# Reading an Antibody Interface on a Pilus Biogenesis Protein

Target, toxin co-regulated pilus biosynthesis Q family protein from Betaproteobacteria (possibly one domain of it): MLQLVPGKGRISAALRDYAKANGWELAWEMERDFPIDYPATFSGTFLEVMEQVAKSLQNTDTPIRIKVYEANKVIRVIHATR

Starting antibody Fv, heavy-chain and light-chain variable domains: VH: EVQLVQSGAEVKKPGESLKISCKGSGYDFTGYWIGWVRQMPGEGLEWLGIIFPDDSDTKYSPSFQGQVTISVDKSINTAYLHWSSLKASDTAMYFCARDLSLPGLEYEDSIYFGPWGQGTLVTVSS VL: EIQMTQSPSTLSASVGDRVTITCRASQSISNFLAWYQQKPGKAPKLLIYKASTLQSGVPSRFSASGSGTEFTLTISGLQPDDFATYYCQQHNSSLLAFGQGTKVEIK

Predicted starting complex, target first:
């Protein structure tokens, strides 16, 4: 479960901490980051939570794509092109 | 229902071009890998390559690099396998298949093929 | 390049038999292995992914195990519908490979 709390830092830091807590390494490869400005709760497996986060951002000015390397438990967060 | 519907059987001569298609329906077409798999008569399965429609990220088997082109048209939810010049050795059944992953996650490893198309028989003879 | 080798290439069995098919990888692939069933003239059908997870709708007589380099598919109580060719498949890098197949025939 990932909880986003308004005023508690930036999305990249929240996702990186959540990934680390689940045994994953997250590389934030976007040049932009943004503050957490509304509450959200995401539930499920680690990767199900990552899908929900990506979906929550798809209609913003900073949509993300998540590349997954299951063998080494690495994810890369990049700017979505579509 | 998730469906992958392939174009019909083809009979061609060596040197001709060909593009066969795989149309996806019942799911978000752009959020899953589509792969192409060849099966020569009486033989096993051979992976040709995969494409992620959202960004057209394409990976080819080294055995087939430069021999075929994989592409998509997102506006009609269709993937393609294209030969610029067919050879008699291209005679085979060709399948498309979609990965099993979560939508919108681009897996760089651990791809498994859940839904499959019905196959397209390509016969190349003089 | 990770090569996948299946054994046996062909096996003959009777309805009700327990059959086991082995797939060996040339390098460790952790648990990133799938099993497929294919009947003549038909598309392959996914049976098992992540080495041991049964795909929805697949009968429970199918099971699988393994990790690293050695993997098995087991059919307990073979049925007429199970006479087919079985393929393993790995993908733990940008390269994807199938085993050469195991044909299960009526004895």
């Amino acid at each position: 479960m990932l909880q986003l709390v308004p005023g508690k830092g930036r999305i990249s830091a929240a996702l990186r901490d959540y990934a680390k807590a689940n045994g994953w390494e997250l590389a934030w490869e976007m040049e932009r980051d943004f503050p957490i400005d509304y509450p959200a709760t995401f539930s499920g497996t680690f990767l199900e939570v990552m899908e929900q986060v990506a979906k929550s951002l798809q209609n913003t000015d900073t949509p993300i794509r998540i590349k997954v390397y299951e063998a080494n438990k690495v994810i890369r967060v990049i700017h979505a092109t579509r | 229902e998730v469906q992958l519907v392939q174009s019909g059987a083809e009979v061609k001569k060596p040197g001709e071009s060909l593009k066969i298609s795989c149309k996806g329906s019942g799911y978000d077409f752009t959020g899953y890998w589509i792969g192409w798999v060849r099966q020569m008569p009486g033989e096993g399965l051979e992976w040709l390559g995969i494409i992620f429609p959202d960004d057209s990220d394409t990976k080819y088997s080294p055995s087939f690099q430069g021999q075929v082109t994989i592409s998509v048209d997102k506006s009609i939810n269709t993937a393609y396998l294209h030969w610029s010049s067919l050879k008699a050795s291209d005679t085979a059944m060709y399948f498309c298949a979609r990965d099993l992953s979560l939508p919108g996650l681009e897996y760089e490893d651990s791809i498994y093929f859940g839904p499959w198309g019905q196959g397209t028989l390509v016969t190349v003879s003089s | 390049e990770i090569q996948m080798t299946q054994s046996p290439s062909t096996l003959s069995a009777s309805v009700g038999d327990r059959v086991t098919i082995t797939c060996r990888a040339s390098q460790s692939i952790s648990n990133f292995l799938a099993w497929y069933q294919q009947k003549p003239g038909k598309a392959p059908k996914l049976l098992i992914y992540k080495a041991s997870t049964l795909q929805s709708g697949v009968p429970s007589r199918f099971s699988a195990s393994g990790s690293g380099t050695e993997f098995t598919l087991t059919i307990s109580g073979l049925q007429p519908d199970d006479f087919a060719t079985y393929y393993c498949q790995q993908h733990n890098s940008s390269l994807l490979a199938f085993g050469q197949g195991t044909k299960v025939e009526i004895k």

Where does this antibody sit? The target offers a helix carrying Leu47, Glu48, Met50 and Glu51, a strand running from Arg65 to Tyr69, and a loop with Glu70 and Ala71. Heavy-chain CDR-H3 covers most of this, CDR-H2 reaches the basic strand residues, and the light-chain meets the loop. Residues are numbered sequentially along each chain.

The structures are computed, and so is each verdict on whether an edit helps or hurts binding; no experiment has checked them.

Each mutant is compared with the incumbent, the best design so far.

## CDR-H2 and the far end of CDR-H3

What does valine in place of heavy-chain Phe52, in CDR-H2, do? The predicted effect is strongly negative, and the incumbent stays. Phe52 lies against target Arg65, whereas Val52 gets no dependable placement. Valine is smaller and not aromatic, so it probably offers Arg65 less surface.

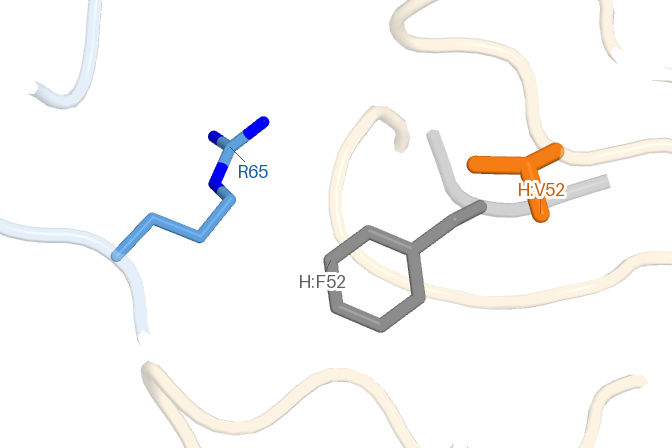
Valine in place of heavy-chain Phe52 near target Arg65, with the old side chain gray, the new one orange and the target blue. Dashes in these pictures mark polar contacts in a single prediction; only those that persist from model to model count as bonds in the text.

And histidine in place of heavy-chain Asp109, in CDR-H3? This mutant is predicted to bind far more weakly, so the incumbent is kept. Asp109 touches target Tyr69 and Glu70, and its side chain hydrogen-bonds to the backbone of Glu70 and Ala71. His109 has no reliable modelled position. Histidine lacks aspartate's small, acidic side chain, which may be what this spot needs.

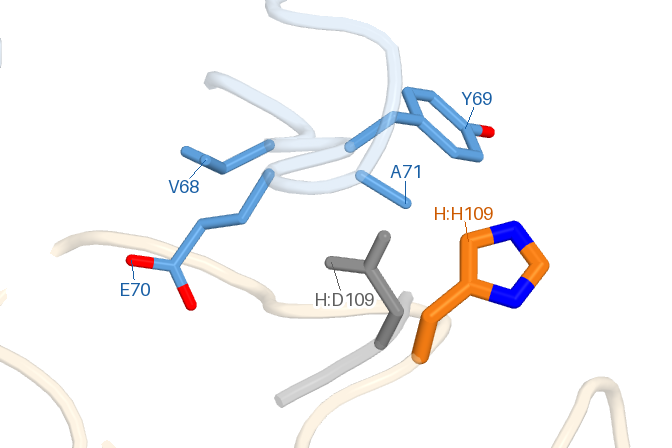
Histidine in place of heavy-chain Asp109, with target Val68, Tyr69, Glu70 and Ala71.

Suppose two edits come together: lysine in place of heavy-chain Phe52 and asparagine in place of heavy-chain Gly104, in CDR-H3. Together they are predicted to impair binding, and the incumbent remains. Lys52 now sits near target Lys67, like charge beside like. Asn104 gains contact with Glu51, where Gly104 only grazed Arg65 and Ile66. Heavy-chain Glu106 gains a salt bridge with Arg65, but Asp54 loses its own there, and Asp57 loses one with Lys67. The repulsion at Lys67 may contribute, though the pair cannot be separated.

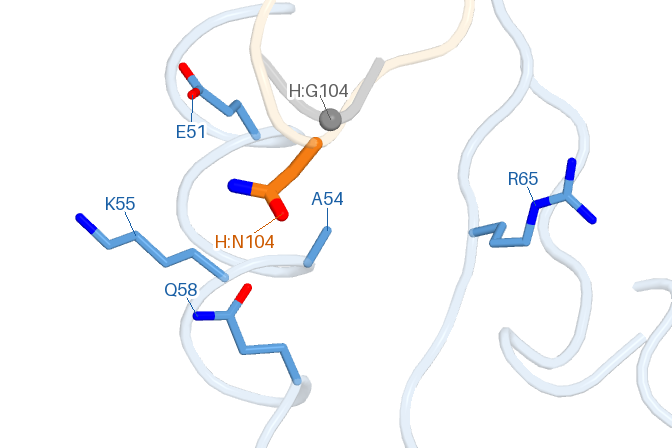
Asparagine in place of heavy-chain Gly104, with target Glu51, Ala54, Lys55, Gln58 and Arg65.

## The core of CDR-H3

How much does shape matter if isoleucine stands in place of heavy-chain Leu105? Hardly at all: predicted binding is about unchanged, and the incumbent stays. Leu105 touches target Leu47, Met50, Glu51, Ile66 and Val68; Ile105 keeps all but Leu47. Both side chains are greasy and alike in size, which probably explains the tie. Around them, heavy-chain Asp55 and Glu106 gain salt bridges with Arg65, while Asp54 loses its packing there.

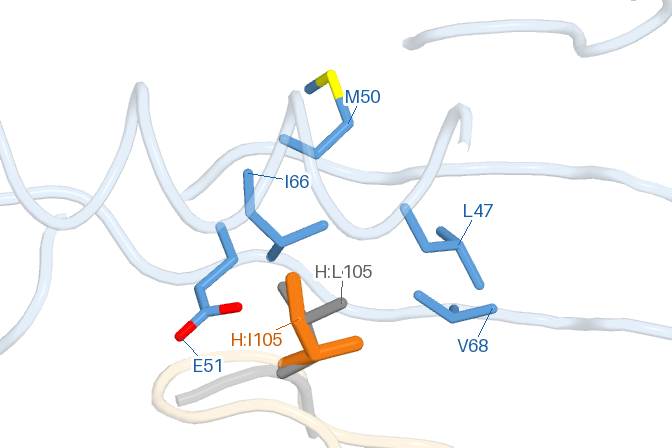
Isoleucine in place of heavy-chain Leu105, with target Leu47, Met50, Glu51, Ile66 and Val68.

What if arginine takes the place of heavy-chain Leu105 while serine takes the place of Gly104? Binding is predicted to be much weaker, and the incumbent holds. Neither new residue has a trustworthy placement. Leu105's contacts are largely nonpolar, so a charged arginine is probably a poor substitute, but this mutant alone cannot apportion the loss.

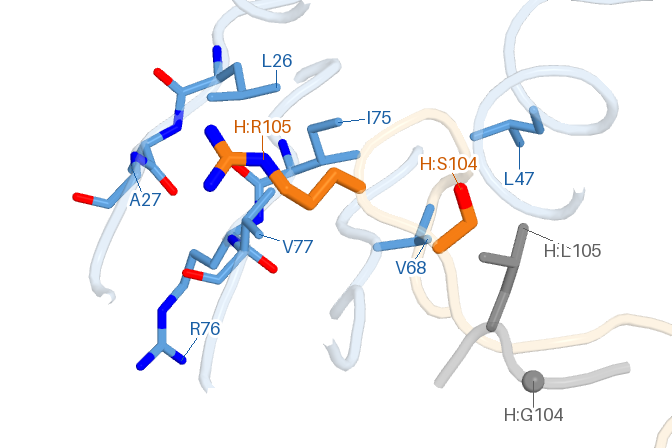
Arginine in place of heavy-chain Leu105 and serine in place of Gly104, laid onto the earlier design's pose, with target residues including Leu47, Val68 and Ile75.

Can acidic positions be trimmed, with glycine in place of heavy-chain Asp54 in CDR-H2 and aspartate in place of heavy-chain Glu108 in CDR-H3? The predicted effect is negative, and large; the incumbent is unchanged. Asp54 forms a salt bridge with target Arg65. Glu108 touches Lys67 and Tyr69 and pairs backbone to backbone with Val68. No confident contacts can be read for either replacement. Glycine removes a charge that suits Arg65, a possible cause, but the share owed to the shorter Asp108 is unknown.

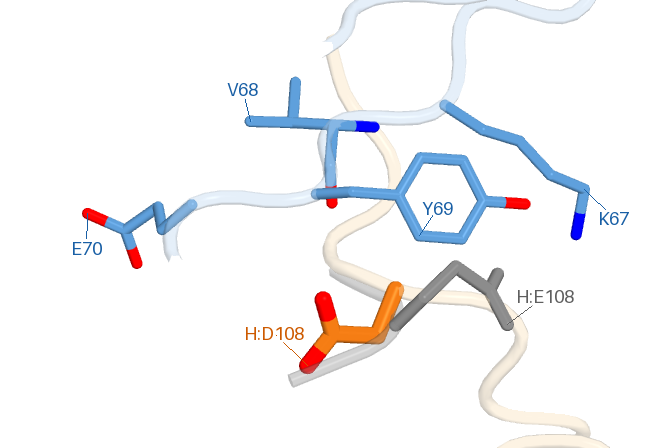
Aspartate in place of heavy-chain Glu108, with target Lys67, Val68, Tyr69 and Glu70.

What follows from three edits: arginine in place of heavy-chain Leu102, lysine in place of heavy-chain Pro103, and alanine in place of light-chain Phe32, in CDR-L1? The mutant is predicted to bind far more weakly, and the incumbent survives. Leu102 rests on target Leu47, Glu48 and Glu51, Pro103 on Glu51, and Phe32 on Glu70 and Ala71. None of the three replacements is placed with confidence. Losing Phe32's large aromatic ring may matter, but so may either other edit.

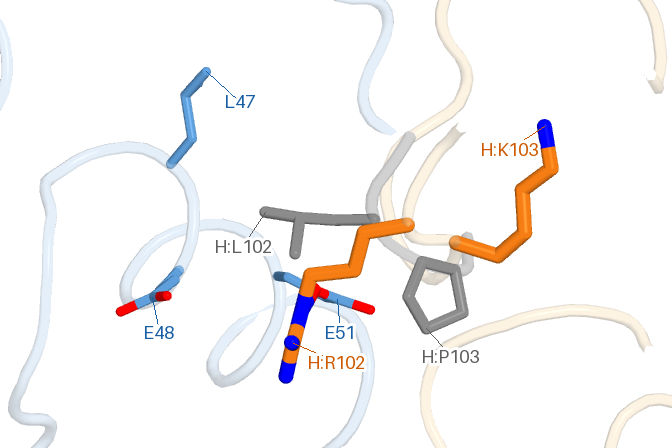
Arginine in place of heavy-chain Leu102 and lysine in place of Pro103, with target Leu47, Glu48 and Glu51.

## The light-chain loops

What does tyrosine in place of light-chain Asn92, in CDR-L3, bring? It is predicted to improve binding, and this mutant becomes the incumbent. Asn92 sits at the margin of target Ala71; Tyr92 makes firm contact with it. The larger aromatic side chain probably supplies that extra surface. Elsewhere, heavy-chain Asp55 gains contact and a salt bridge with Arg65, and Glu106 gains a salt bridge there, while Phe52 lets go of Arg65.

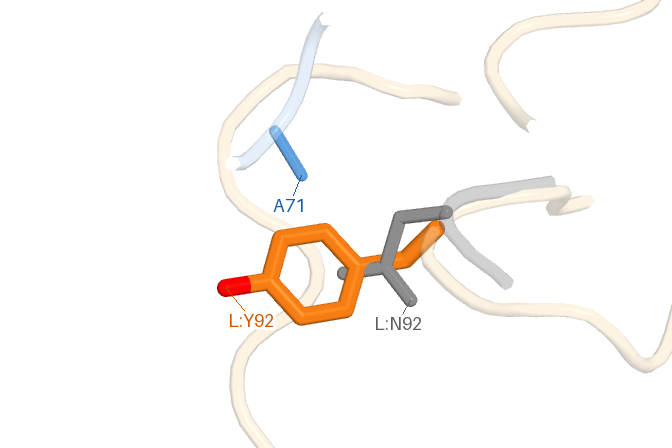
Tyrosine in place of light-chain Asn92, with target Ala71.

Does asparagine in place of light-chain Ser30, in CDR-L1, add anything? Predicted binding stays about level, so the Tyr92 design remains the incumbent. Neither residue has a steady target contact, which fits the result. Heavy-chain Phe52 regains Arg65 as Asp55 loses it, an exchange with no visible net benefit.

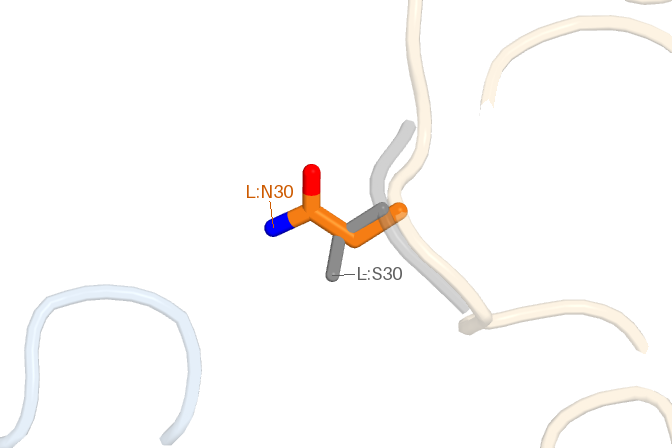
Asparagine in place of light-chain Ser30, with no target residue close enough to be drawn.

## CDR-H3 between helix and strand

Now three heavy-chain edits in CDR-H3: threonine in place of Asp99, glutamate in place of Pro103, and lysine in place of Glu106. What happens? The mutant is predicted to bind more tightly and becomes the incumbent. Pro103 only touched target Glu51; Glu103 forms a salt bridge with Lys55 and a backbone hydrogen bond to Glu51, despite like charge nearby. Lys106 gives up Glu106's salt bridges with Arg65 and Lys67, yet keeps contact with both and the backbone pairing with Ile66 and Val68. Position 99 has no steady contact either way, and Asp57 loses its salt bridge with Lys67. The new attraction to Lys55 may help, but the edits are not separated.

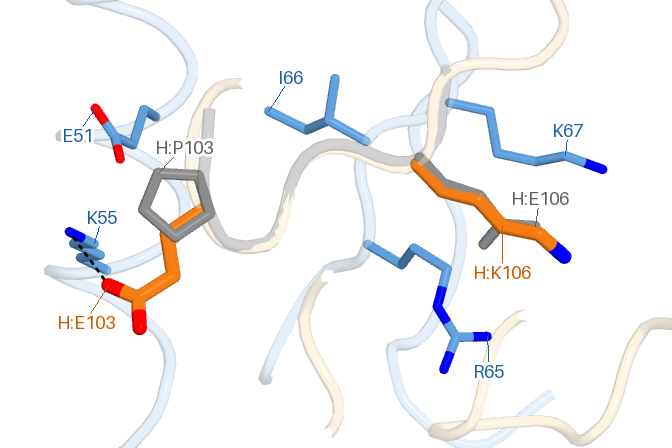
Lysine in place of heavy-chain Glu106 and glutamate in place of Pro103, with target Glu51, Lys55, Arg65, Ile66 and Lys67.

Can greasy and aromatic groups replace charge, with leucine for heavy-chain Glu108, phenylalanine for heavy-chain Asp109, and tyrosine for light-chain Lys50, in CDR-L2? Binding is predicted to suffer badly, and the incumbent stays. Glu108 has a salt bridge with target Lys67, Asp109 hydrogen-bonds to the backbone of Glu70 and Ala71, and Lys50 has a salt bridge with Glu70. The replacements have no dependable contacts. All three edits remove charge, a likely problem here, though not one traceable to a single position.

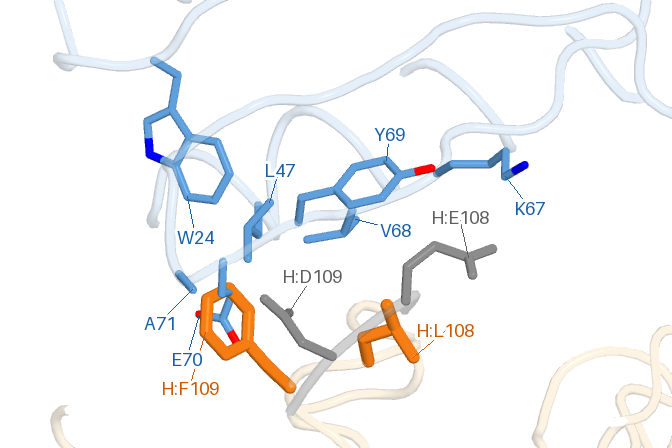
Phenylalanine in place of heavy-chain Asp109 and leucine in place of Glu108, laid onto the earlier design's pose, with target residues including Lys67, Val68, Tyr69, Glu70 and Ala71.

What if leucine replaces heavy-chain Glu103, glutamate replaces Lys106, and arginine replaces Tyr107? The predicted effect is again strongly negative, leaving the incumbent in place. Leu103 cannot make Glu103's salt bridge with target Lys55, and Arg107 lacks the aromatic ring that Tyr107 sets against Leu47 and Val68. Either may contribute. Glu106 merely restores the starting residue, and the new poses are too uncertain to divide the blame.

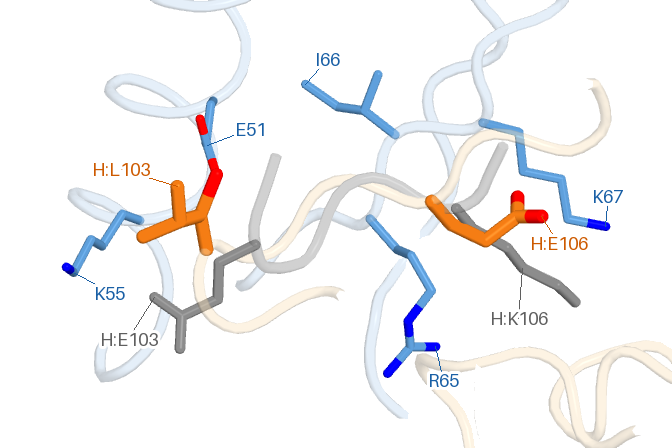
Glutamate in place of heavy-chain Lys106 and leucine in place of Glu103, with target Glu51, Lys55, Arg65, Ile66 and Lys67.

And isoleucine in place of heavy-chain Glu108, joined by aspartate in place of light-chain Phe32? This mutant is predicted to bind far more weakly; the incumbent carries on. Glu108 offers target Lys67 a salt bridge that isoleucine cannot. Phe32 covers Glu70 and Ala71, and Asp32 would bring negative charge towards acidic Glu70. Both are plausible causes, neither isolated, and the new side chains have no settled positions.

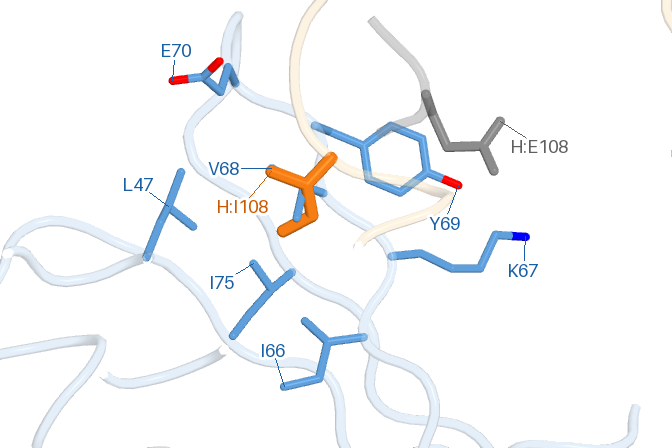
Isoleucine in place of heavy-chain Glu108, laid onto the earlier design's pose, with target residues including Lys67, Val68, Tyr69 and Glu70.

What does arginine in place of heavy-chain Leu105 do by itself? It is predicted to impair binding severely, and the incumbent stands. Leu105 still touches target Leu47, Met50, Glu51, Ile66 and Val68; Arg105 finds no reliable place among them. A charged side chain probably suits this mostly nonpolar pocket poorly. Here no companion edit shares the loss.

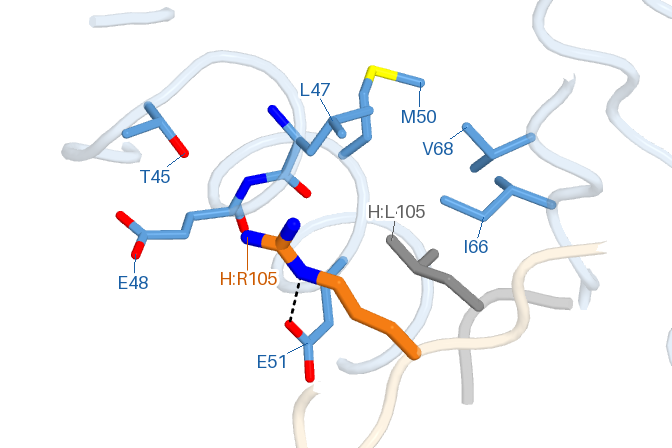
Arginine in place of heavy-chain Leu105, with target residues including Leu47, Met50, Glu51, Ile66 and Val68.

## Loop positions beside the contacts

Can residues that touch nothing matter? Take glycine in place of heavy-chain Ser101, in CDR-H3, with threonine in place of light-chain Ser93, in CDR-L3. The pair is predicted to bind more tightly and becomes the incumbent. Neither position has a steady target contact before or after. Heavy-chain Glu103 is no longer listed close to like-charged Glu51, and Tyr107 loses Leu47. The contacts do not clearly explain the gain, nor show which edit brings it.

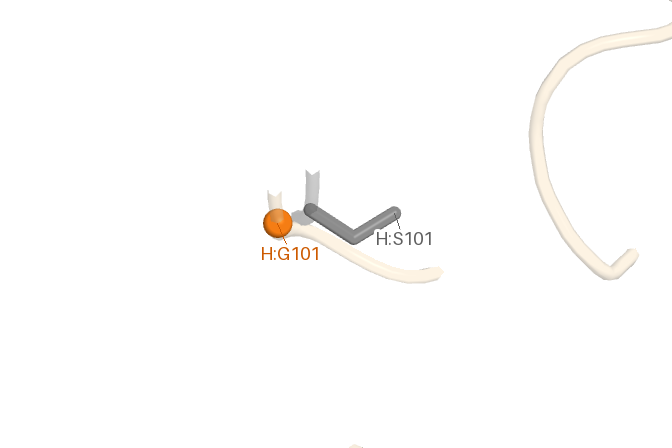
Glycine in place of heavy-chain Ser101, with no target residue close enough to be drawn.

This last incumbent is the best design overall, predicted to bind far more tightly than the start.

Final antibody Fv: VH: EVQLVQSGAEVKKPGESLKISCKGSGYDFTGYWIGWVRQMPGEGLEWLGIIFPDDSDTKYSPSFQGQVTISVDKSINTAYLHWSSLKASDTAMYFCARTLGLEGLKYEDSIYFGPWGQGTLVTVSS VL: EIQMTQSPSTLSASVGDRVTITCRASQSISNFLAWYQQKPGKAPKLLIYKASTLQSGVPSRFSASGSGTEFTLTISGLQPDDFATYYCQQHYTSLLAFGQGTKVEIK

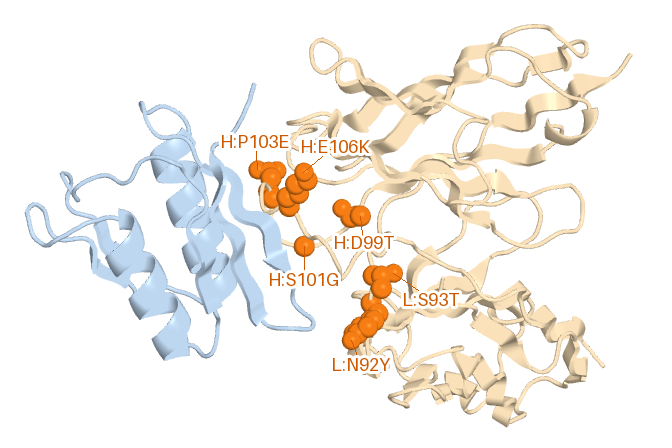
The whole final complex, with the target pale blue, the binder pale orange and the side chains that differ from the start shown as orange spheres.

## What this target wants from a binder

Which positions carry the interface? The predictions favor a greasy, uncharged side chain at heavy-chain 105, against the helix and strand: leucine and isoleucine are nearly equal, and arginine alone is very costly. They favor aspartate at heavy-chain 109 beside the loop, since histidine alone is costly too.

At heavy-chain 52, phenylalanine beats valine clearly, though its contact with Arg65 comes and goes among the better designs. At light-chain 92, tyrosine against Ala71 is favored by a single-edit comparison.

Other lessons are softer because edits came together. Acidic residues at heavy-chain 54 and 108 suit basic Arg65 and Lys67, glutamate at 103 can reach Lys55, and light-chain Lys50 suits Glu70. Heavy-chain Leu102 and Tyr107 and light-chain Phe32 also look worth keeping. Position 106 appears in successful designs as either glutamate or lysine, with its backbone pairing intact.

What should a designer avoid? Chiefly, charge in the greasy patch at 105 and the loss of Asp109; more tentatively, the removal of charges that already have an opposite partner on the target.